The target is an archaeal type II toxin-antitoxin system toxin of the RelE/ParE family.

Target sequence: MPYEIIIPEKIQRIIDKKCDNHLKKRLYTKLLKLENAPQSYAKPLRVPLAGIWEIYFEKRWRVLFEINENEKMIIIVGFKHKDEMA

Starting minibinder sequence: QVTLRRAFFSLIFEIVRNEILRRAKASGLLPLFSEEELFERLVKEFRKAYKSYVGDIDDETFERRVAEMRREFAEYYKAVLQ

Predicted starting complex, target first:
């Protein structure tokens, strides 16, 4: 069963603010790859962000998400420039 | 909240709509197409683009979401006629 990917309203507003339509198209194409094997493409973060996963999107962006295995859901929790990461 | 596939649907539709309207206006051919004819062309191009970038979608969902987009299309069509 593929994972359903959820974009909360707060994250959608961040994406809309930071991305033009062509960048959004490339971002959503990358995110679709998470539907079938999210852990194959993503790296888990360590404490204090344990439970959050990260993929790179082009050189400067990171996408952060949580995986709910019971509901087969991926919830996007961050879209950040690499300079915003600690 | 929105699912990725629904967000992608809306994004692809917007991209194709804006391009079709831009080209129709730039060519000087916009007055030769009724609003309905232009929307039919838009839906044909949109279905191709959606399948290419996203994949298959059931016909019922596709038609329902396209009908929602049809309601707003008149405003975009009128805007490019100006």
């Amino acid at each position: 069963m593929p994972y359903e990917i959820i974009i909360p309203e707060k994250i959608q507003r961040i994406i809309d603010k930071k991305c033009d339509n062509h960048l959004k198209k490339r971002l959503y194409t990358k995110l679709l790859k998470l539907e079938n094997a999210p852990q194959s493409y993503a790296k888990p973060l360590r404490v204090p962000l344990a439970g959050i996963w990260e993929i790179y999107f082009e050189k400067r962006w990171r996408v952060l998400f949580e995986i709910n295995e019971n509901e087969k859901m991926i919830i996007i929790v961050g879209f950040k420039h690499k300079d915003e990461m600690a | 909240q929105v699912t990725l596939r629904r967000a992608f649907f809306s994004l692809i539709f917007e991209i194709v709509r804006n391009e079709i309207l831009r080209r129709a206006k730039a060519s000087g051919l916009l007055p030769l197409f009724s609003e309905e004819e232009l929307f039919e062309r838009l839906v044909k191009e949109f279905r191709k683009a959606y399948k290419s970038y996203v994949g298959d979608i059931d016909d019922e969902t596709f038609e329902r979401r396209v009908a929602e987009m049809r309601r707003e299309f008149a405003e975009y069509y009128k805007a490019v006629l100006q």

All structures and effects on binding described here are a model's predictions, presumably reasonable but not measured.

Q: What do V2I and Y53E do to the starting binder?

A: Together they are predicted to boost binding, and this design becomes the incumbent, the best so far. In the binder's opening loop, I2 keeps valine's backbone hydrogen bond to target I7 and also reaches target Q12. In helix 2, E53 still lies against target K25 but replaces tyrosine's hydrogen bond with a salt bridge. Either the added packing or the charge pairing could explain the gain.

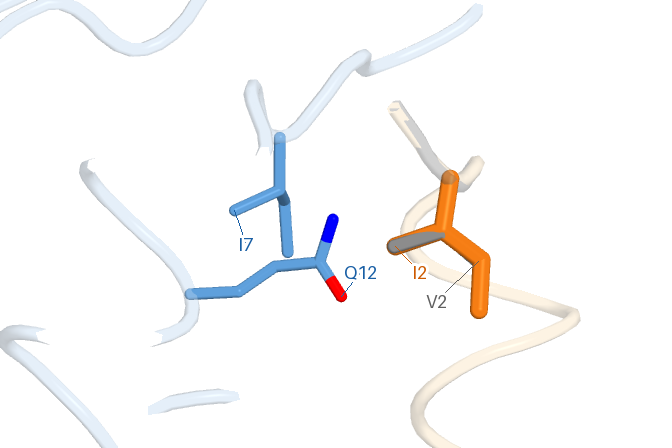
V2I near target I7 and Q12, with the old side chain gray, the new one orange and target residues blue. Dashes in these pictures mark polar contacts in a single prediction; a bond that most other predictions lack is treated as absent in the text.

Q: How does the incumbent respond to I2V, R5Y and F8V?

A: It becomes a far poorer predicted binder, so the changes are dropped. V2 gives up target Q12. In helix 1, Y5 has a hydrogen bond to target E35 where arginine had a salt bridge. F8 lay across target K25, Y28, T29 and L32, while V8 reaches only Y28, although binder V54 now meets L32. No single change can be blamed.

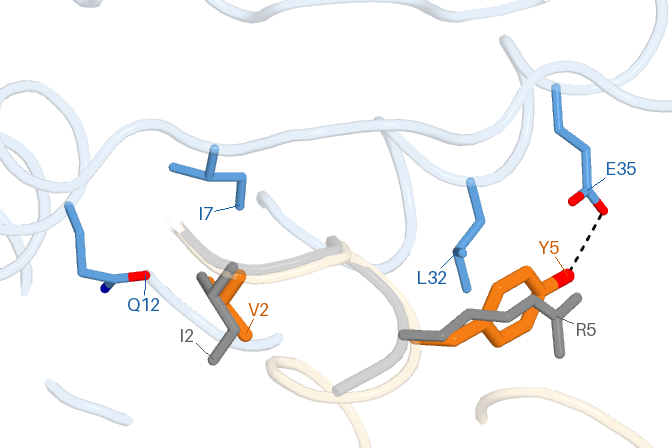
I2V and R5Y with target I7, Q12, L32 and E35.

Q: What about I2L, R5K and F8I?

A: These are predicted to diminish binding sharply and are not kept. L2 holds the backbone bond but misses target Q12. K5 preserves arginine's contacts with target L32 and E35, and I8 retains target Y28 and T29 but loses K25 and L32. Keeping the salt bridge is apparently not enough to protect this combination.

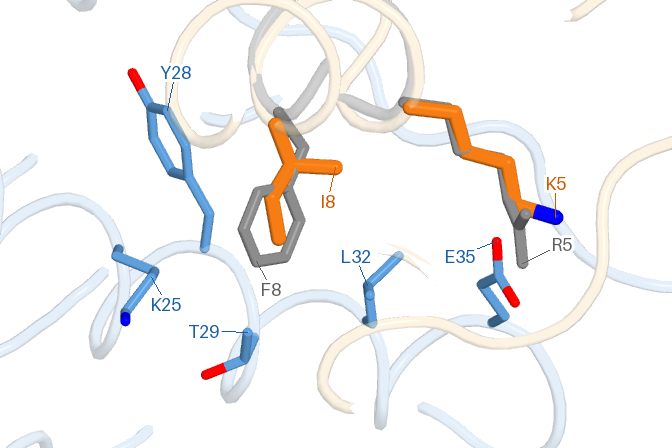
F8I and R5K with target K25, Y28, T29, L32 and E35.

Q: What follows from L11A and I15V, both in helix 1?

A: The pair gives a poorer predicted binder, and the incumbent stays. L11 touched target N21, K24, K25 and Y28, whereas A11 meets only Y28. V15 adds target H22 and K25 to isoleucine's contact with N21, but binder E53 stops packing against K25. This trial cannot separate the two changes.

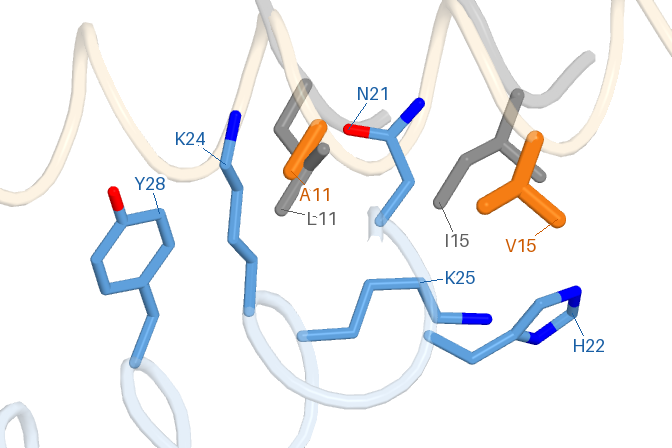
L11A and I15V with target N21, H22, K24, K25 and Y28.

Q: Does Q1S, at the binder's N-terminus, make a difference?

A: Predicted binding is about the same, and Q1 stays. Glutamine rests on target I6 and serine on target P8, perhaps an even trade at a flexible chain end.

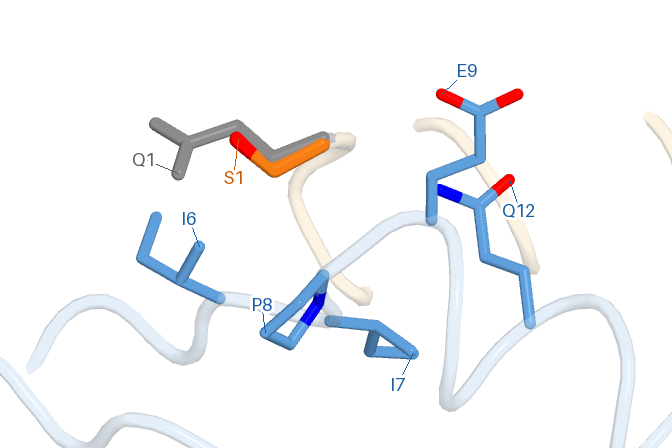
Q1S beside target I6, I7, P8, E9 and Q12.

Q: What happens with L4E, near the start of helix 1?

A: The change is predicted to diminish binding greatly and is discarded. L4 makes a backbone hydrogen bond to target I5 and nestles among I5, Y28, L31 and L32. With glutamate, the model cannot place the binder reliably. Burying a charge in this hydrophobic patch is probably too costly.

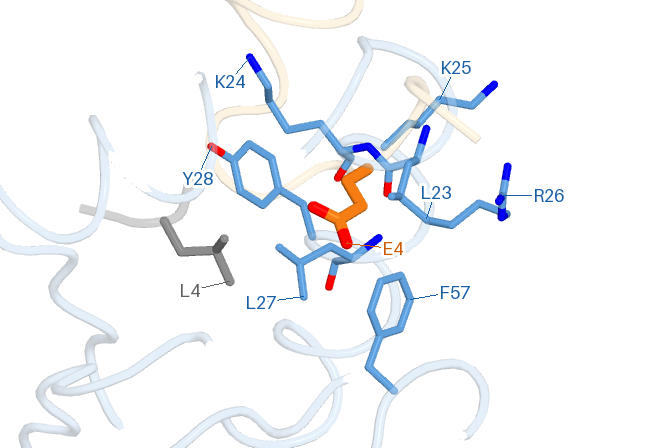
L4E laid onto the earlier design's pose, with target residues including K24, K25, L27 and Y28.

Q: How do F8A, N18E and F33K fare?

A: They make a better predicted binder, and all are carried forward. A8 keeps only target Y28 from phenylalanine's broad footprint. Target L32 gains binder V54 as a neighbor and loses binder R5. E18 just grazes target N21, where asparagine had no lasting contact, and loop position 33 stays clear of the target. The contacts do not explain the gain, but a large side chain at position 8 appears dispensable.

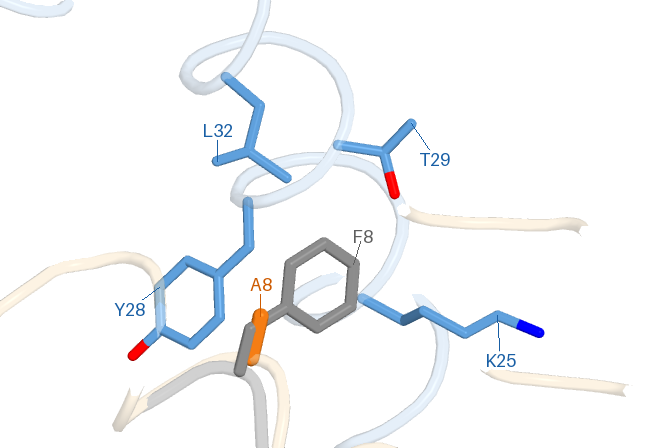
F8A with target K25, Y28, T29 and L32.

Q: What does L11A do alone in this incumbent?

A: It is predicted to boost binding and is adopted. As before, alanine keeps target Y28 and gives up N21, K24 and K25, but now binder I15 gains target H22. A smaller side chain may let the helix settle more comfortably. The earlier loss with L11A could therefore reflect I15V or the different surrounding sequence.

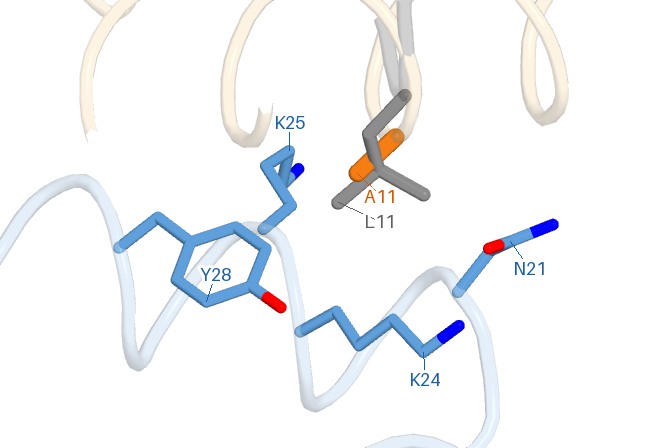
L11A with target N21, K24, K25 and Y28.

Q: What is the effect of Q1S, R5K and S34Q?

A: The result is a poorer predicted binder, so none is kept. S1 trades packing on target I6 for glancing contacts along I6 to E9 and with Q12. K5 matches arginine's contacts with target L32 and E35, loop position 34 remains off the interface, and binder E14 gains packing on target N21. The cause is unclear, though Q1S was neutral earlier and R5K has now appeared in two losses.

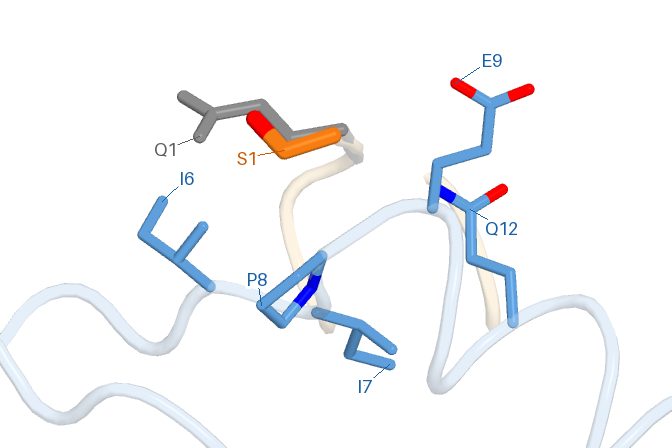
Q1S with target I6, I7, P8, E9 and Q12.

Q: And Q1S by itself in the current incumbent?

A: It leaves predicted binding essentially unchanged, and Q1 remains. The contact again moves from target I6 to P8. This points to R5K, S34Q or the combination as the source of the previous loss.

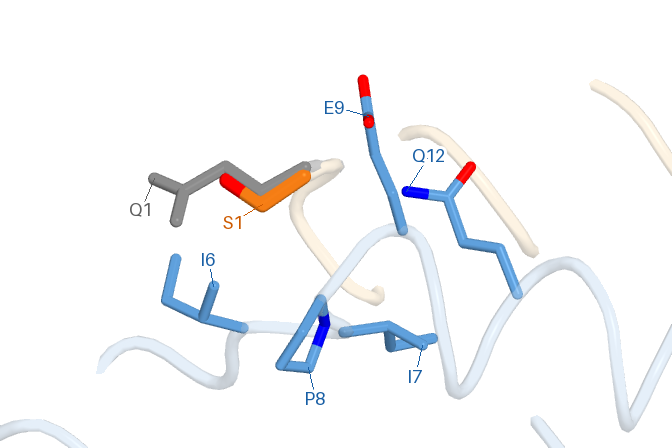
Q1S alone, near target I6, I7, P8, E9 and Q12.

Q: Where do L4K and R5H lead?

A: They yield a much poorer predicted binder and are set aside. The binder adopts a different pose. K4 leaves target I5 and the hydrophobic patch to lie against E9, with a backbone hydrogen bond there. H5 rests on target I6 instead of L32 and E35. Lysine plausibly suits the patch no better than glutamate, though the lost salt bridge may contribute.

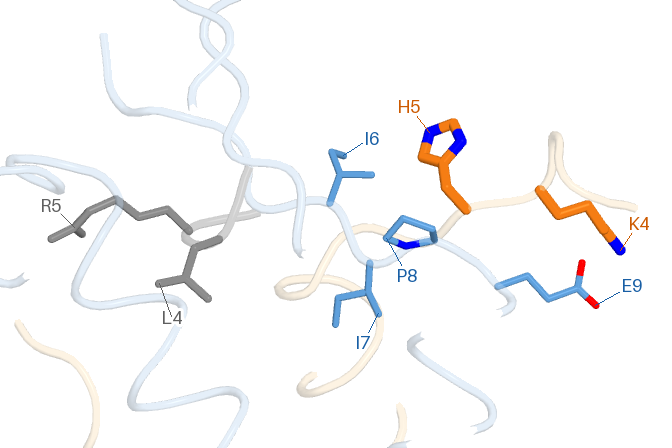
L4K and R5H with target I6, I7, P8 and E9, the old binder laid onto the new pose.

Q: What does I15S do?

A: It is predicted to diminish binding severely, so I15 stays. Isoleucine's packing against target N21, H22 and K25 gives way to a hydrogen bond to H22. Binder A11 gains target K25, and binder E18 takes over hydrogen bonding to target N21 from binder E14. Binder T3 and A8 lose target E4 and Y28, respectively. Isoleucine's nonpolar bulk probably helps seat the whole helix.

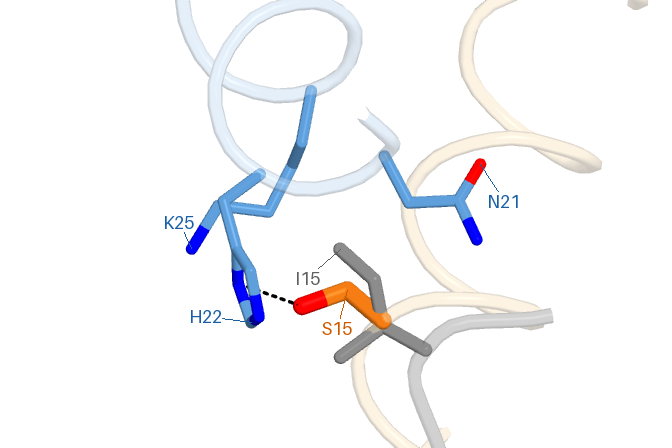
I15S with target N21, H22 and K25.

Q: Does D56P, in a binder loop, matter?

A: Predicted binding holds about level, and the change is not adopted. Neither residue makes a lasting contact with the target, and the loop seems to tolerate proline's rigid backbone.

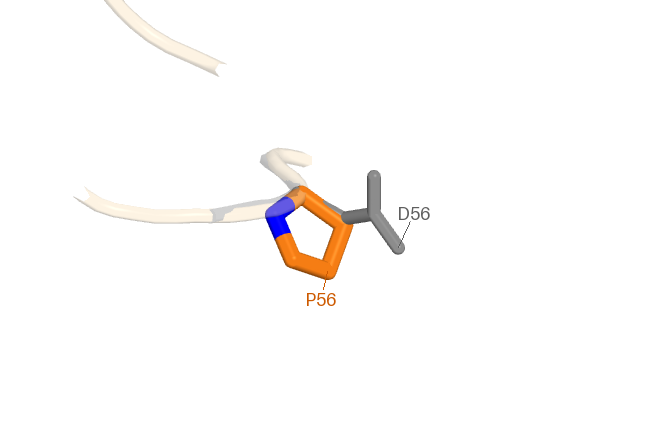
D56P, with no target residue close enough to be drawn.

Q: What comes of Q1N and E14M?

A: The design is a comparable predicted binder, and the incumbent stands. N1 keeps target I6, adds P8 and hydrogen bonds to the backbone of E9. In helix 1, M14 leans on target N21 in place of glutamate's hydrogen bond. Both positions may be tolerant, or a gain may offset a loss.

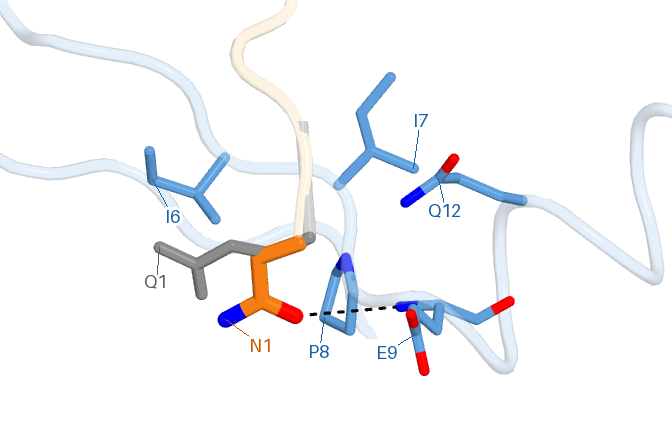
Q1N with target I6, I7, P8, E9 and Q12.

Q: How do R5E and A11Y affect the incumbent?

A: They are predicted to diminish binding drastically and are dropped. No dependable pose emerges, so explanations rest on the old contacts. Glutamate at position 5 would face target E35 with a like charge, and tyrosine may crowd the spot where A11 meets target Y28. Either could be responsible.

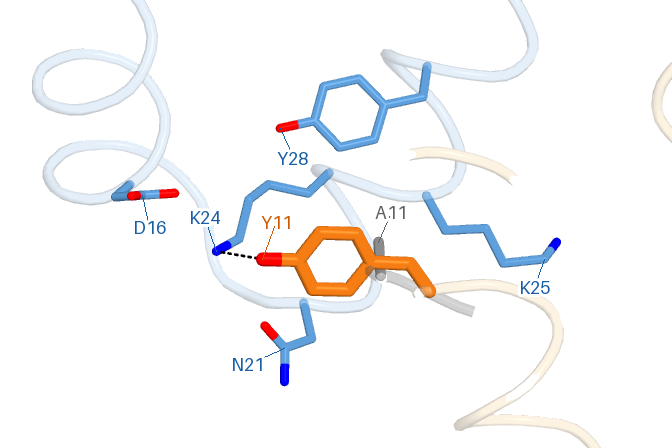
A11Y with target D16, N21, K24, K25 and Y28.

Q: What about I15T?

A: Threonine makes a poorer predicted binder, though the loss is milder than with serine, and I15 is retained. T15 touches target H22 and hydrogen bonds to the backbone of N21, while K25 passes to binder A11. Binder T3, A8 and E14 again lose their contacts with target E4, Y28 and N21, respectively. Threonine's extra methyl group may recover part of isoleucine's packing.

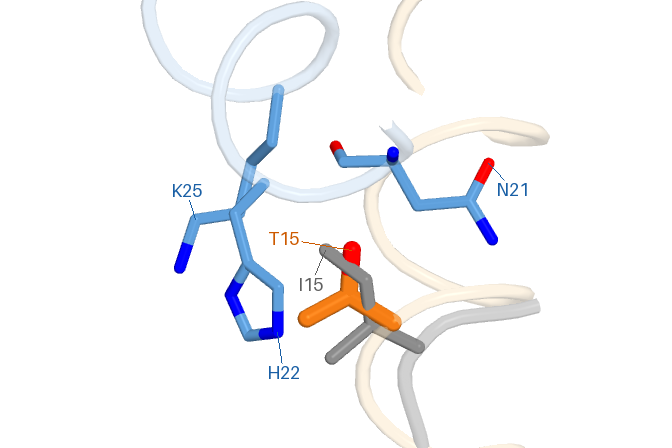
I15T with target N21, H22 and K25.

Q: What do L4R, R5L and E14G do together?

A: They give a far poorer predicted binder and are not kept. The binder's placement becomes uncertain. Arginine brings a charge to the position that filled the hydrophobic patch, leucine cannot form a salt bridge with target E35, and glycine removes the side chain that bonded to target N21 and may loosen the helix. The individual costs are unknown.

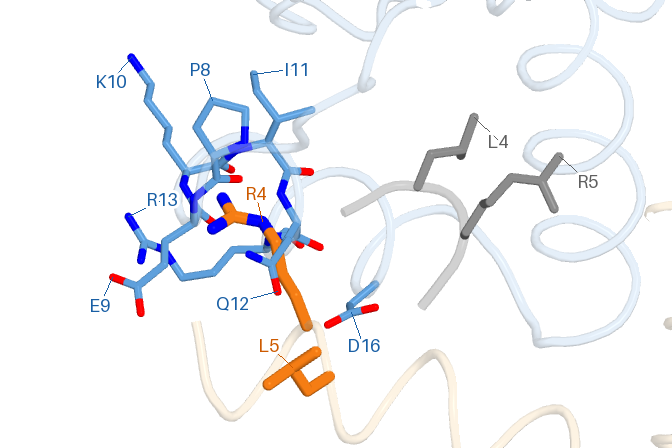
L4R and R5L laid onto the earlier design's pose, with target residues P8 through R13 and D16.

The best design overall is the incumbent from trial 8, a far better predicted binder than the start, with a confidently modelled interface. It carries V2I, F8A, L11A, N18E, F33K and Y53E.

Final sequence: QITLRRAAFSAIFEIVREEILRRAKASGLLPLKSEEELFERLVKEFRKAYKSEVGDIDDETFERRVAEMRREFAEYYKAVLQ

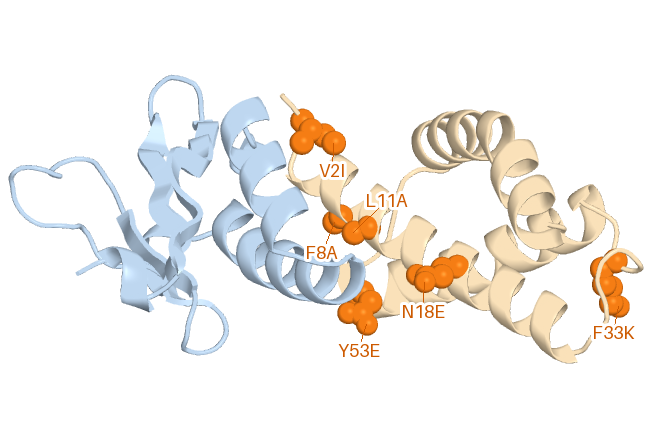
The final complex, with the target pale blue, the binder pale orange and side chains that differ from the start as orange spheres.

The predictions favor a binder whose I2 and L4 make backbone hydrogen bonds to target I7 and I5, with I2 also reaching Q12 and L4 filling the patch of I5, Y28, L31 and L32. Along helix 1, they favor small side chains against target Y28, as with binder A7, A8 and A11, followed by a bulky, nonpolar I15 against target N21, H22 and K25. The alanine at position 11 was tested alone, while that at position 8 came with other changes.

Complementary charges flank this core: binder R5 pairs with target E35, and binder E53 with target K25. Every design that replaced R5 was a poorer predicted binder, though each had other changes too. Binder positions 1 and 56, and perhaps 14, look tolerant. The predictions argue against a charge at position 4, a small polar residue at 15 and, less certainly, an acid at 5 or a large ring at 11.